# Nanobody replacements against a bacterial toxin

Target, a bacterial toxin: MYEWDEDKEARNRAKHRIGFSSVWQFEWDTAVYERDDRYDYGEERFRAFGYIGERPFCLVYTPRGENLRIISLRPMHEKEARRYGISKR

Starting nanobody, numbered sequentially along the chain: EVQLVESGGGLVQPGGSLRLSCAASDYTFGGYYVGWYRQAPGKGREFVAAILNKIVTNYADSVKGRFTISRDNSKNTVYLQMNSLRAEDTAVYYCAADNLSDPDDKYWGQGTQVTVSS

Predicted complex (target, then binder):
Amino acid sequence: MYEWDEDKEARNRAKHRIGFSSVWQFEWDTAVYERDDRYDYGEERFRAFGYIGERPFCLVYTPRGENLRIISLRPMHEKEARRYGISKR
Amino acid sequence: EVQLVESGGGLVQPGGSLRLSCAASDYTFGGYYVGWYRQAPGKGREFVAAILNKIVTNYADSVKGRFTISRDNSKNTVYLQMNSLRAEDTAVYYCAADNLSDPDDKYWGQGTQVTVSS
Repeated sequence: MYEWDEDKEARNRAKHRIGFSSVWQFEWDTAVYERDDRYDYGEERFRAFGYIGERPFCLVYTPRGENLRIISLRPMHEKEARRYGISKR
Repeated sequence: EVQLVESGGGLVQPGGSLRLSCAASDYTFGGYYVGWYRQAPGKGREFVAAILNKIVTNYADSVKGRFTISRDNSKNTVYLQMNSLRAEDTAVYYCAADNLSDPDDKYWGQGTQVTVSS
């Protein structure tokens, strides 16, 4: 089950023009996963790089018991796509 | 359809260990958030641990440092290694698989009994 903070969802939609509900279309089984240790978030955060439709996305999330908490969702940058070997299809 | 089969439960002394297994019959765990839950007599079902892939894991505070969740994609199986078992760990343990791409696609196993007693 997914959960998210409504204020963060609104900021994400304003910044990246995509709502968190699009995560239901995210292709987890072929995604590339890594720990997000860019900052000290006070919790473990993870990134998944995978497709929504034909476009690659970066999804930031943290597990919260039986739920995955969605933190941000955005199209992948070109440099990221080359690094992880995942491109627009 | 996915069927989940738990195994590995039993009777064990305090301080002992057990390893639970959750195997899917017809399906790979790719795209599933797989978790262990437990229910003691007279209590509600509580979250124990969950795994999405080899690095994304989550534990209830009561089991951190004692239990380890893992998965083996070649065997389509999720494991719960339970160490330093205590009487309060006595419960029926259930495996559940939650499809991250379909809110209506969630499966539960039938449960396996773990009893920690002298």

All structures and effects on binding described here come from computation, not from experiment.

## 1. Y33R

The first candidate makes the replacement Y33R in the binder's CDR1. The tyrosine hydrogen-bonds to the backbone of target G65 and rests against target E66 and L68.

Predicted affinity increases, and R33 is carried forward. Arginine keeps the G65 and L68 contacts and adds a hydrogen bond to the E66 backbone. Its reach and multiple donors probably suit this target loop.

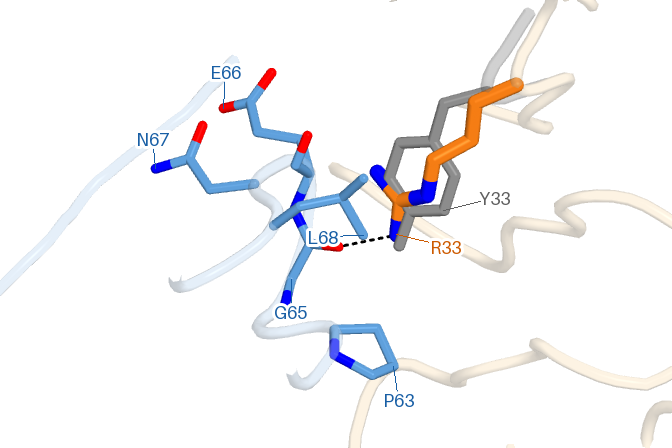
Y33R near target G65, E66 and L68, with the old side chain gray, the new one orange and target residues blue. The close-ups each come from a single predicted structure, whose polar contacts are dashed; a bond that most other predictions lack is treated as absent in the text.

## 2. G31R, R33P, N58M, D102S

In CDR1, G31R replaces a glycine skimming target W28 and D29, and R33P replaces the new arginine. N58M changes a CDR2 residue that touches target P63 and bonds to the G65 backbone, while D102S changes a CDR3 residue grazing target W24.

The calculation strongly disfavors the set. Binder R31 forms a salt bridge with target D29 and M58 lies along the target loop, but P33 has no stable contact. Neither proline nor methionine can supply the former side-chain hydrogen bonds, a plausible cause.

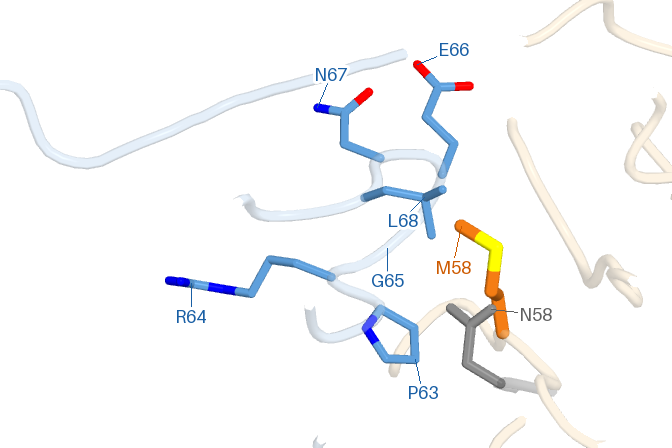
N58M beside the target stretch from P63 to L68.

## 3. V56Y, D102I

V56Y enlarges a CDR2 valine nestled against target F46, Y61 and P63. D102I accompanies it at the edge of target W24.

Predicted binding is much weaker. The tyrosine adds target L68 to its contacts, but binder R33 loses target G65 and L68, and binder L52 loses target Y33. The ring may crowd its neighbors, although its effect is not isolated.

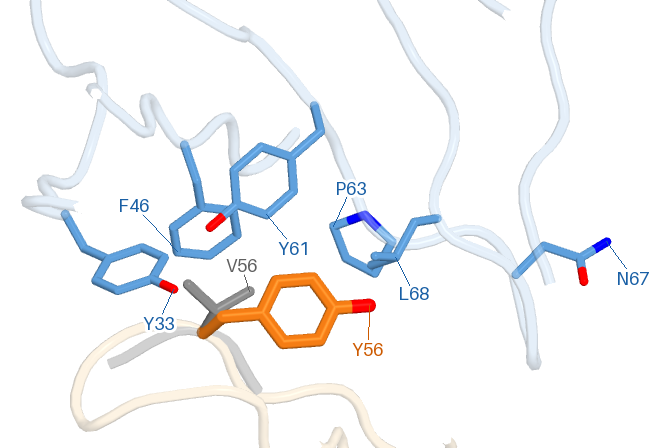
V56Y among target F46, Y61, P63 and L68.

## 4. I55M, D102L

I55M alters a CDR2 residue lying on target Y33 and E34, and D102L replaces the aspartate near target W24.

This is a predicted gain, and both replacements stay. M55 extends its reach to target R35 and F46, while L102 still only brushes W24. Binder K106 gains a salt bridge with target E66, though some other contacts lapse. Flexible methionine may fit the target's strands better, but either replacement could contribute.

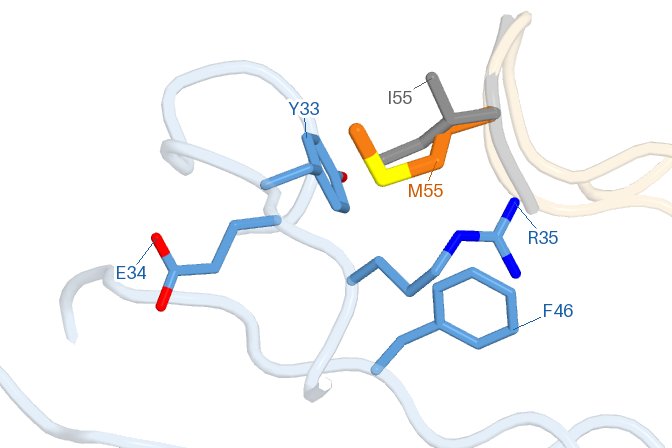
I55M with target Y33, E34, R35 and F46.

## 5. T57I

T57I changes a CDR2 threonine that has only marginal contact with target E44 and P63.

Predicted affinity is essentially unchanged, so the best design so far keeps threonine. Isoleucine is just as peripheral, which probably leaves its extra hydrophobic surface unused.

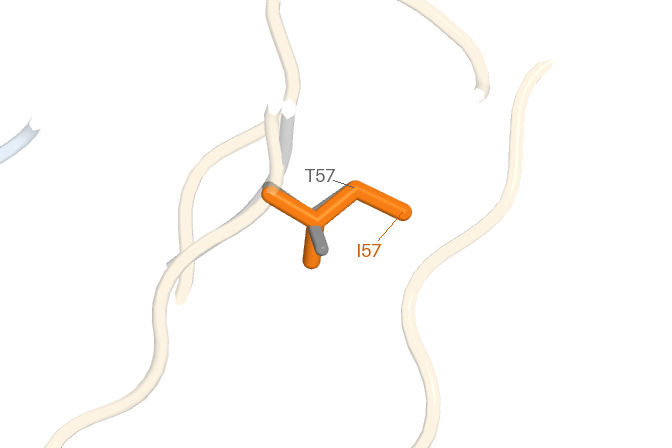
T57I, with no target residue close enough to draw.

## 6. N99M

N99M replaces a CDR3 asparagine that lightly brushes target M1 and W24.

A large predicted loss follows. Methionine finds no steady partner, and binder M55 loses target Y33. These small contact changes hardly explain the result; asparagine may help shape CDR3.

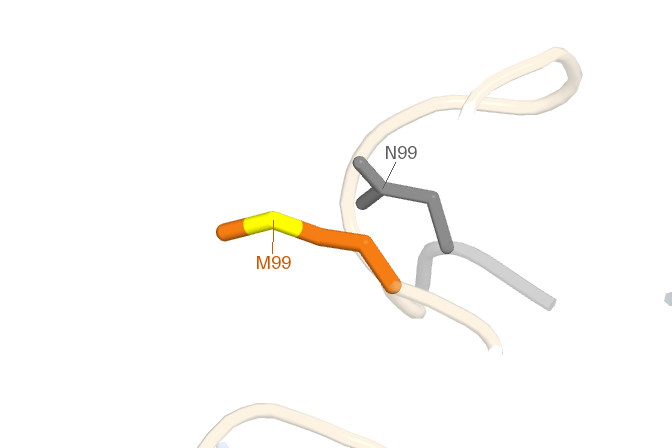
N99M, with no target residue near enough to show.

## 7. G30K, V56F, L100M, L102Y

G30K in CDR1 and L102Y alter residues on the fringes of target D29 and W24, respectively. V56F replaces the valine against target F46, Y61 and P63. L100M changes a CDR3 leucine that touches target M1 and W28 and bonds through its backbone to target Y2.

Predicted affinity decreases sharply. M100 preserves the leucine's contacts, but F56 leaves the valine's site for target W28 and L68, and binder R33 again loses target G65 and L68. As in candidate 3, an aromatic residue at 56 may be too bulky.

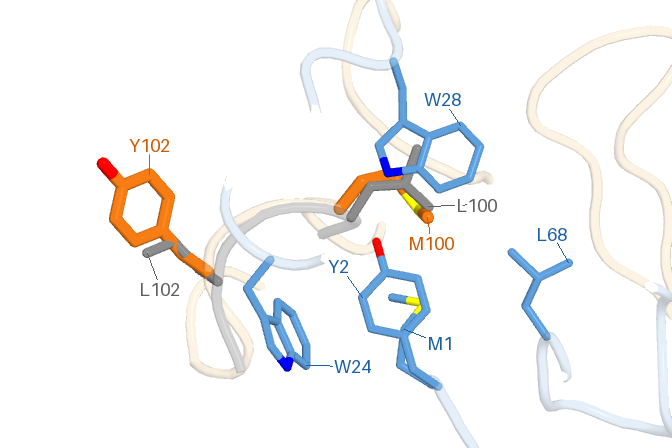
L100M and L102Y with target M1, Y2, W24 and W28.

## 8. L100I, P103F

Both replacements fall in CDR3: L100I at the leucine contacting target M1, Y2 and W28, and P103F at a proline resting on target W24.

By the model, this candidate is far less likely to bind, and it cannot be placed reliably on the target. Branching close to the backbone and losing proline's rigidity could each disturb the loop.

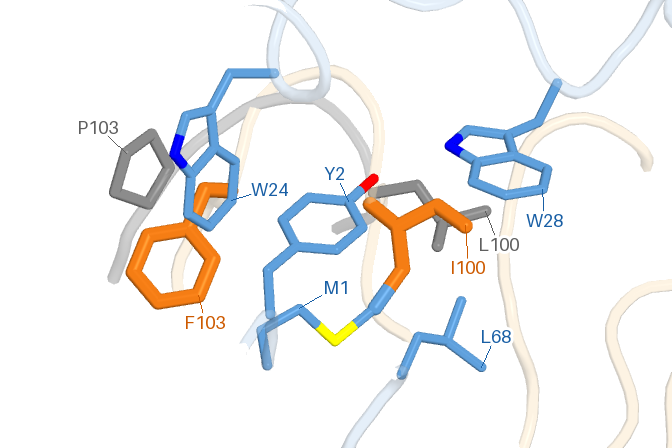
L100I and P103F, shown with target M1, Y2, W24 and W28.

## 9. V34M, L52Y, T57I, S101N

V34M changes a CDR1 residue without stable target contact, and L52Y a CDR2 leucine against target W28 and Y61. The peripheral T57I returns, and S101N replaces a CDR3 serine now only grazing target W24 and F26.

Predicted binding is stronger, and all four enter the best design so far. Y52 keeps W28 and hydrogen-bonds to the backbone of target D29, while N101 bonds to the backbones of W24 and F26. Binder M55 also gains a backbone hydrogen bond to target Y61. Since M34 and I57 make little or no contact, Y52 and N101 are the likelier contributors, though neither is tested alone.

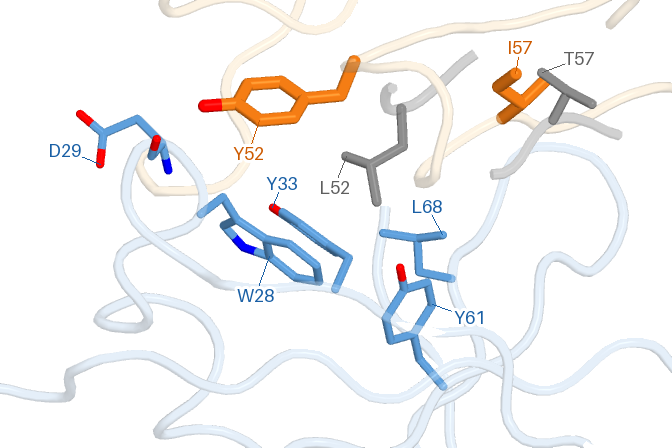
L52Y and T57I with target W28, D29, Y33 and Y61.

## 10. R33Q, L100I

R33Q shortens the arginine, which now touches target M1 and bonds to the E66 backbone. L100I reshapes the leucine against target M1, Y2 and W28.

The pair is disfavored by the calculation. Q33 retains M1 but loses the hydrogen bond, and I100 keeps its backbone bond to Y2 while packing only against W28. Reduced reach at both positions is a reasonable explanation.

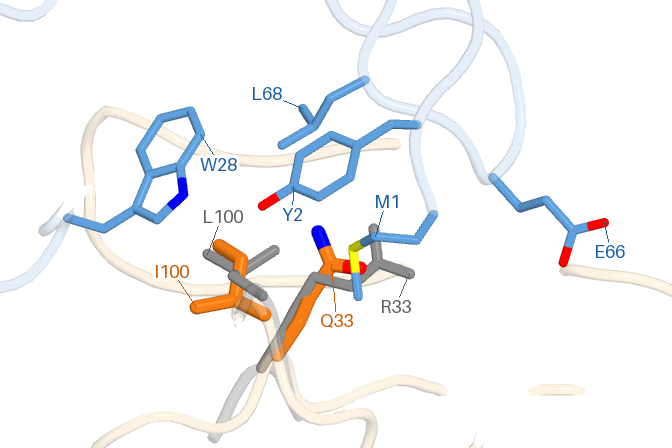
L100I and R33Q near target M1, Y2, W28 and E66.

## 11. Y52A, I57T, D98E, N101S

Y52A removes the ring contacting target W28 and D29, and D98E lengthens a CDR3 residue beside target M1. I57T restores threonine near target P63, and N101S replaces the asparagine bonded to target W24 and F26.

The predicted loss is large. A52 merely skims target L68, and S101 bonds only to F26. Contacts at 57 and 98 are unchanged, so suspicion falls on the two shortened side chains.

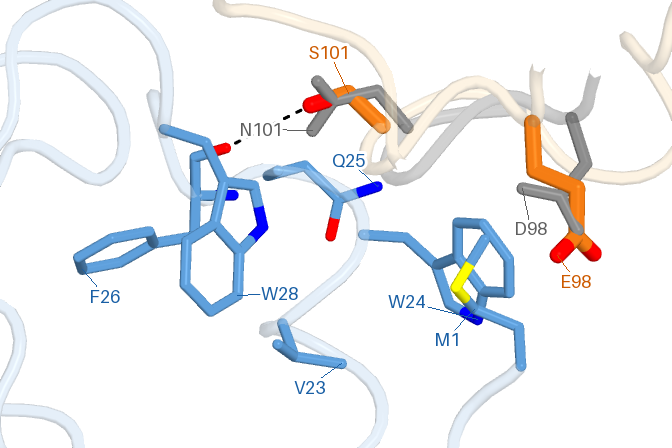
N101S and D98E with target M1, W24 and F26.

## 12. Y52L, M55R, V56S, N101S

Y52L and N101S withdraw the side chains that bond to the target backbone at D29, W24 and F26. M55R replaces the methionine spanning target Y33, E34, R35 and F46, and V56S the valine now among target W28, Y33, Y61 and L68.

Predicted affinity decreases steeply. R55 retains only Y33 and F46, and the hydrogen bonds from 52 and 101 disappear. S56 gains one to Y61, apparently too little to offset the lost bonds and nonpolar packing.

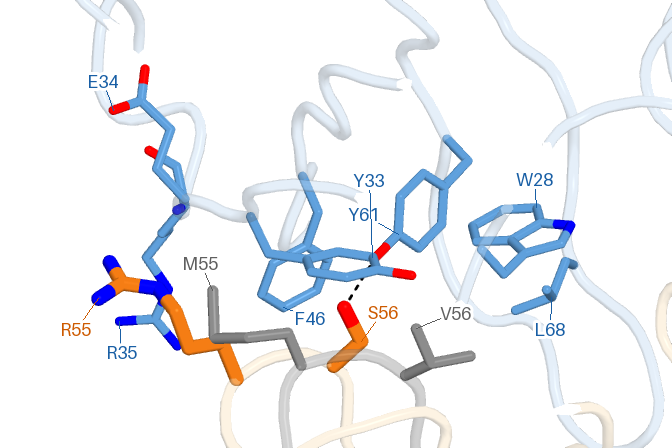
M55R and V56S among target Y33, R35, F46 and Y61.

## 13. Y59N

Y59N replaces a CDR2 tyrosine that scarcely reaches target G65.

The model rates this candidate much less likely to bind. N59 has no steady contact, and binder Y52 shifts from target W28 and D29 to E66 and L68. The tyrosine at 59 may therefore support the arrangement of CDR2.

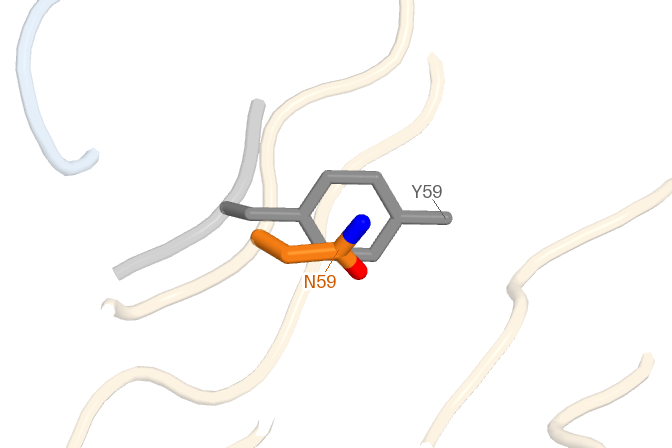
Y59N, with no target residue within drawing range.

## 14. D98W, L102I

D98W puts a large ring in place of the aspartate against target M1, and L102I changes the leucine bordering target W24.

Predicted binding is weaker. W98 hardly meets M1, and binder R33 and L100 both lose it, while I102 remains peripheral. Tryptophan may be displacing the target's N-terminus.

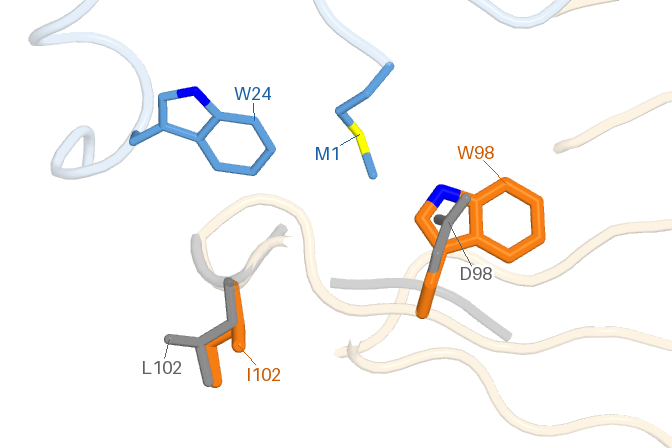
D98W and L102I with target M1 and W24.

## 15. L100R

L100R introduces a charge where leucine sits against target M1, Y2 and W28.

The calculation heavily disfavors it. Arginine keeps W28 and the backbone bond to Y2, and even forms a salt bridge with target D29. However, packing against M1 and Y2 is lost, as is binder Y52's bond to D29. Nonpolar fit seems to matter more here than an added charge pair.

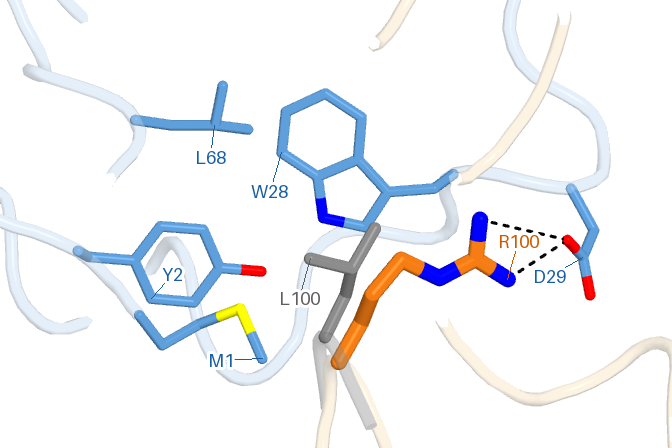
L100R near target M1, Y2, W28 and D29.

## 16. R33Y, M55G, D98N, N101S

R33Y and N101S replace the residues bonded to the target backbone at E66, W24 and F26. M55G removes the side chain lying across the target's strands, and D98N neutralizes the aspartate next to target M1.

The result is a severe predicted loss, with no dependable bound arrangement. Removing several anchors together is a likely cause, but their shares cannot be separated.

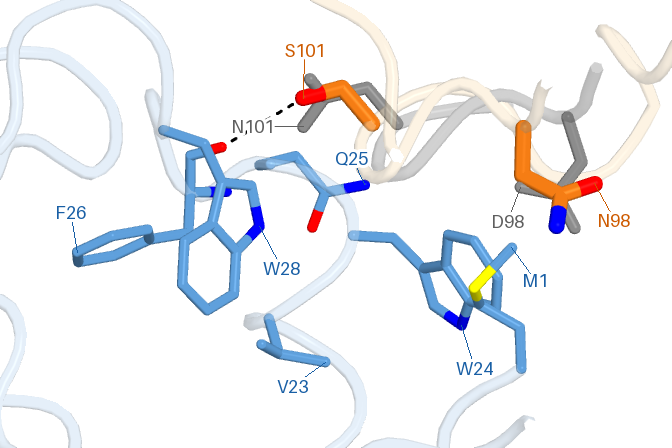
N101S and D98N, shown with target M1, W24 and F26.

## 17. R33F, Y52G, I57T, L102I

R33F replaces the arginine contacting target M1 and E66, and Y52G strips away the tyrosine at target W28 and D29. I57T and L102I alter glancing contacts with target P63 and W24.

Predicted binding is far weaker, and the model settles on no convincing complex. Neither F33 nor G52 has a side-chain donor, and glycine may also loosen CDR2.

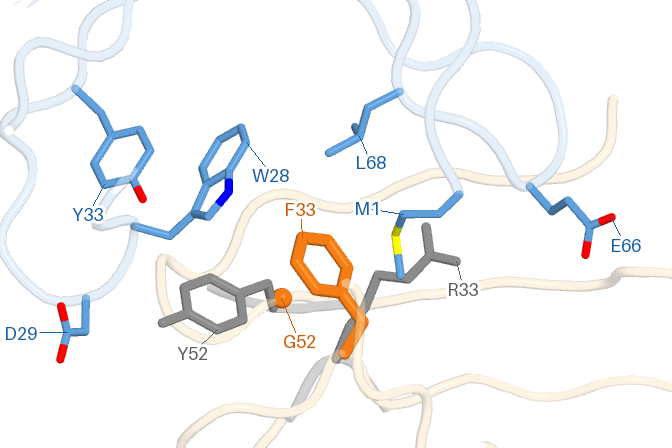
R33F and Y52G laid onto the earlier design's pose, near target M1, W28, D29 and E66.

## 18. Y52N, N99S

Y52N puts a small amide in place of the ring on target W28 and D29. N99S shortens the asparagine at the margins of target M1 and W24.

Predicted affinity decreases greatly, and the binder's placement is too uncertain to read contacts. Asparagine probably cannot match tyrosine's packing and reach, but candidate 6 shows that position 99 is sensitive too.

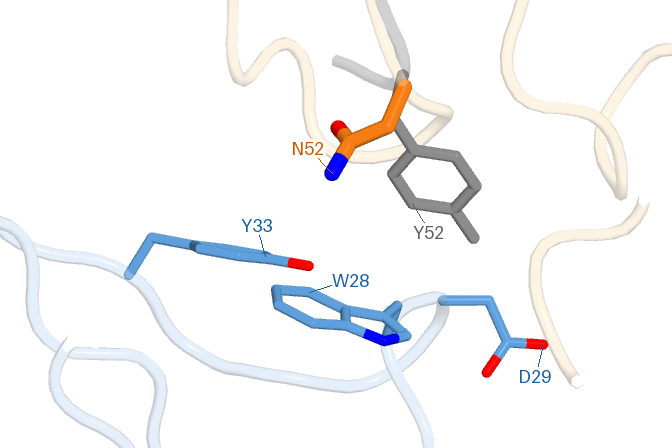
Y52N overlaid on the earlier design's pose, with target W28, D29 and Y33.

## 19. L100M

L100M, now on its own, replaces the leucine against target M1, Y2 and W28.

The calculation shows no clear preference, so leucine stays. Methionine keeps M1, W28 and the backbone bond to Y2, suggesting that another flexible nonpolar side chain can serve. This also hints that the predicted loss in candidate 7 comes from its other replacements.

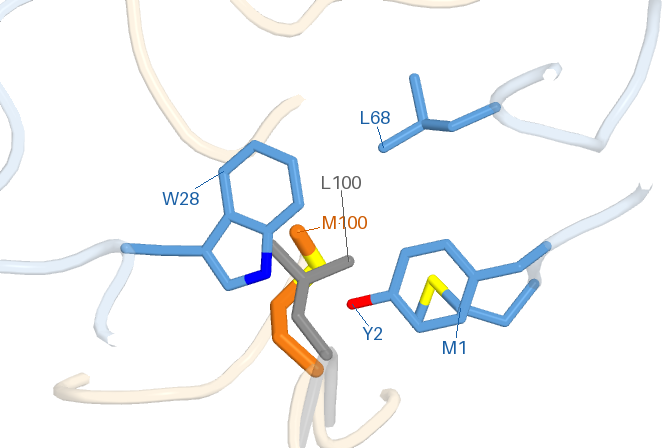
L100M with target M1, Y2, W28 and L68.

## What this target wants from a binder

The overall best is candidate 9, which carries Y33R, V34M, L52Y, I55M, T57I, S101N and D102L. Its predicted binding is much stronger than the starting nanobody's, and its interface is modelled with confidence.

Final sequence: EVQLVESGGGLVQPGGSLRLSCAASDYTFGGYRMGWYRQAPGKGREFVAAIYNKMVINYADSVKGRFTISRDNSKNTVYLQMNSLRAEDTAVYYCAADNLNLPDDKYWGQGTQVTVSS

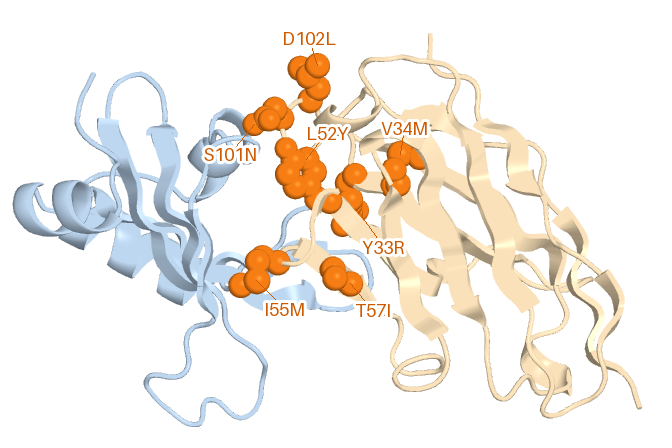
The whole final complex, with the target pale blue, the binder pale orange and side chains that differ from the start as orange spheres.

The predictions favor side chains that hydrogen-bond to the target's backbone. Binder R33 reaches target E66, binder N58 reaches G65 and N67, and binder N101 reaches W24 and F26. Binder Y52 combines a bond to target D29 with aromatic packing on W28. Of these, only R33 has its benefit isolated by a single replacement.

They also favor nonpolar residues of the right shape: methionine at binder position 55 across the target's strands, compact valine at 56 beside target Y61, and leucine or methionine at 100 against target M1 and W28. Binder P103 covers target W24, while framework Y37 and F47 meet target E66.

The calculation disfavors arginine at binder position 100, as well as N99M and Y59N, even though those two sites hardly touch the target. On the less direct evidence of combined replacements, it also argues against aromatic residues at 56, small residues at 52, tryptophan at 98, isoleucine at 100, and giving up R33, M55 or N101.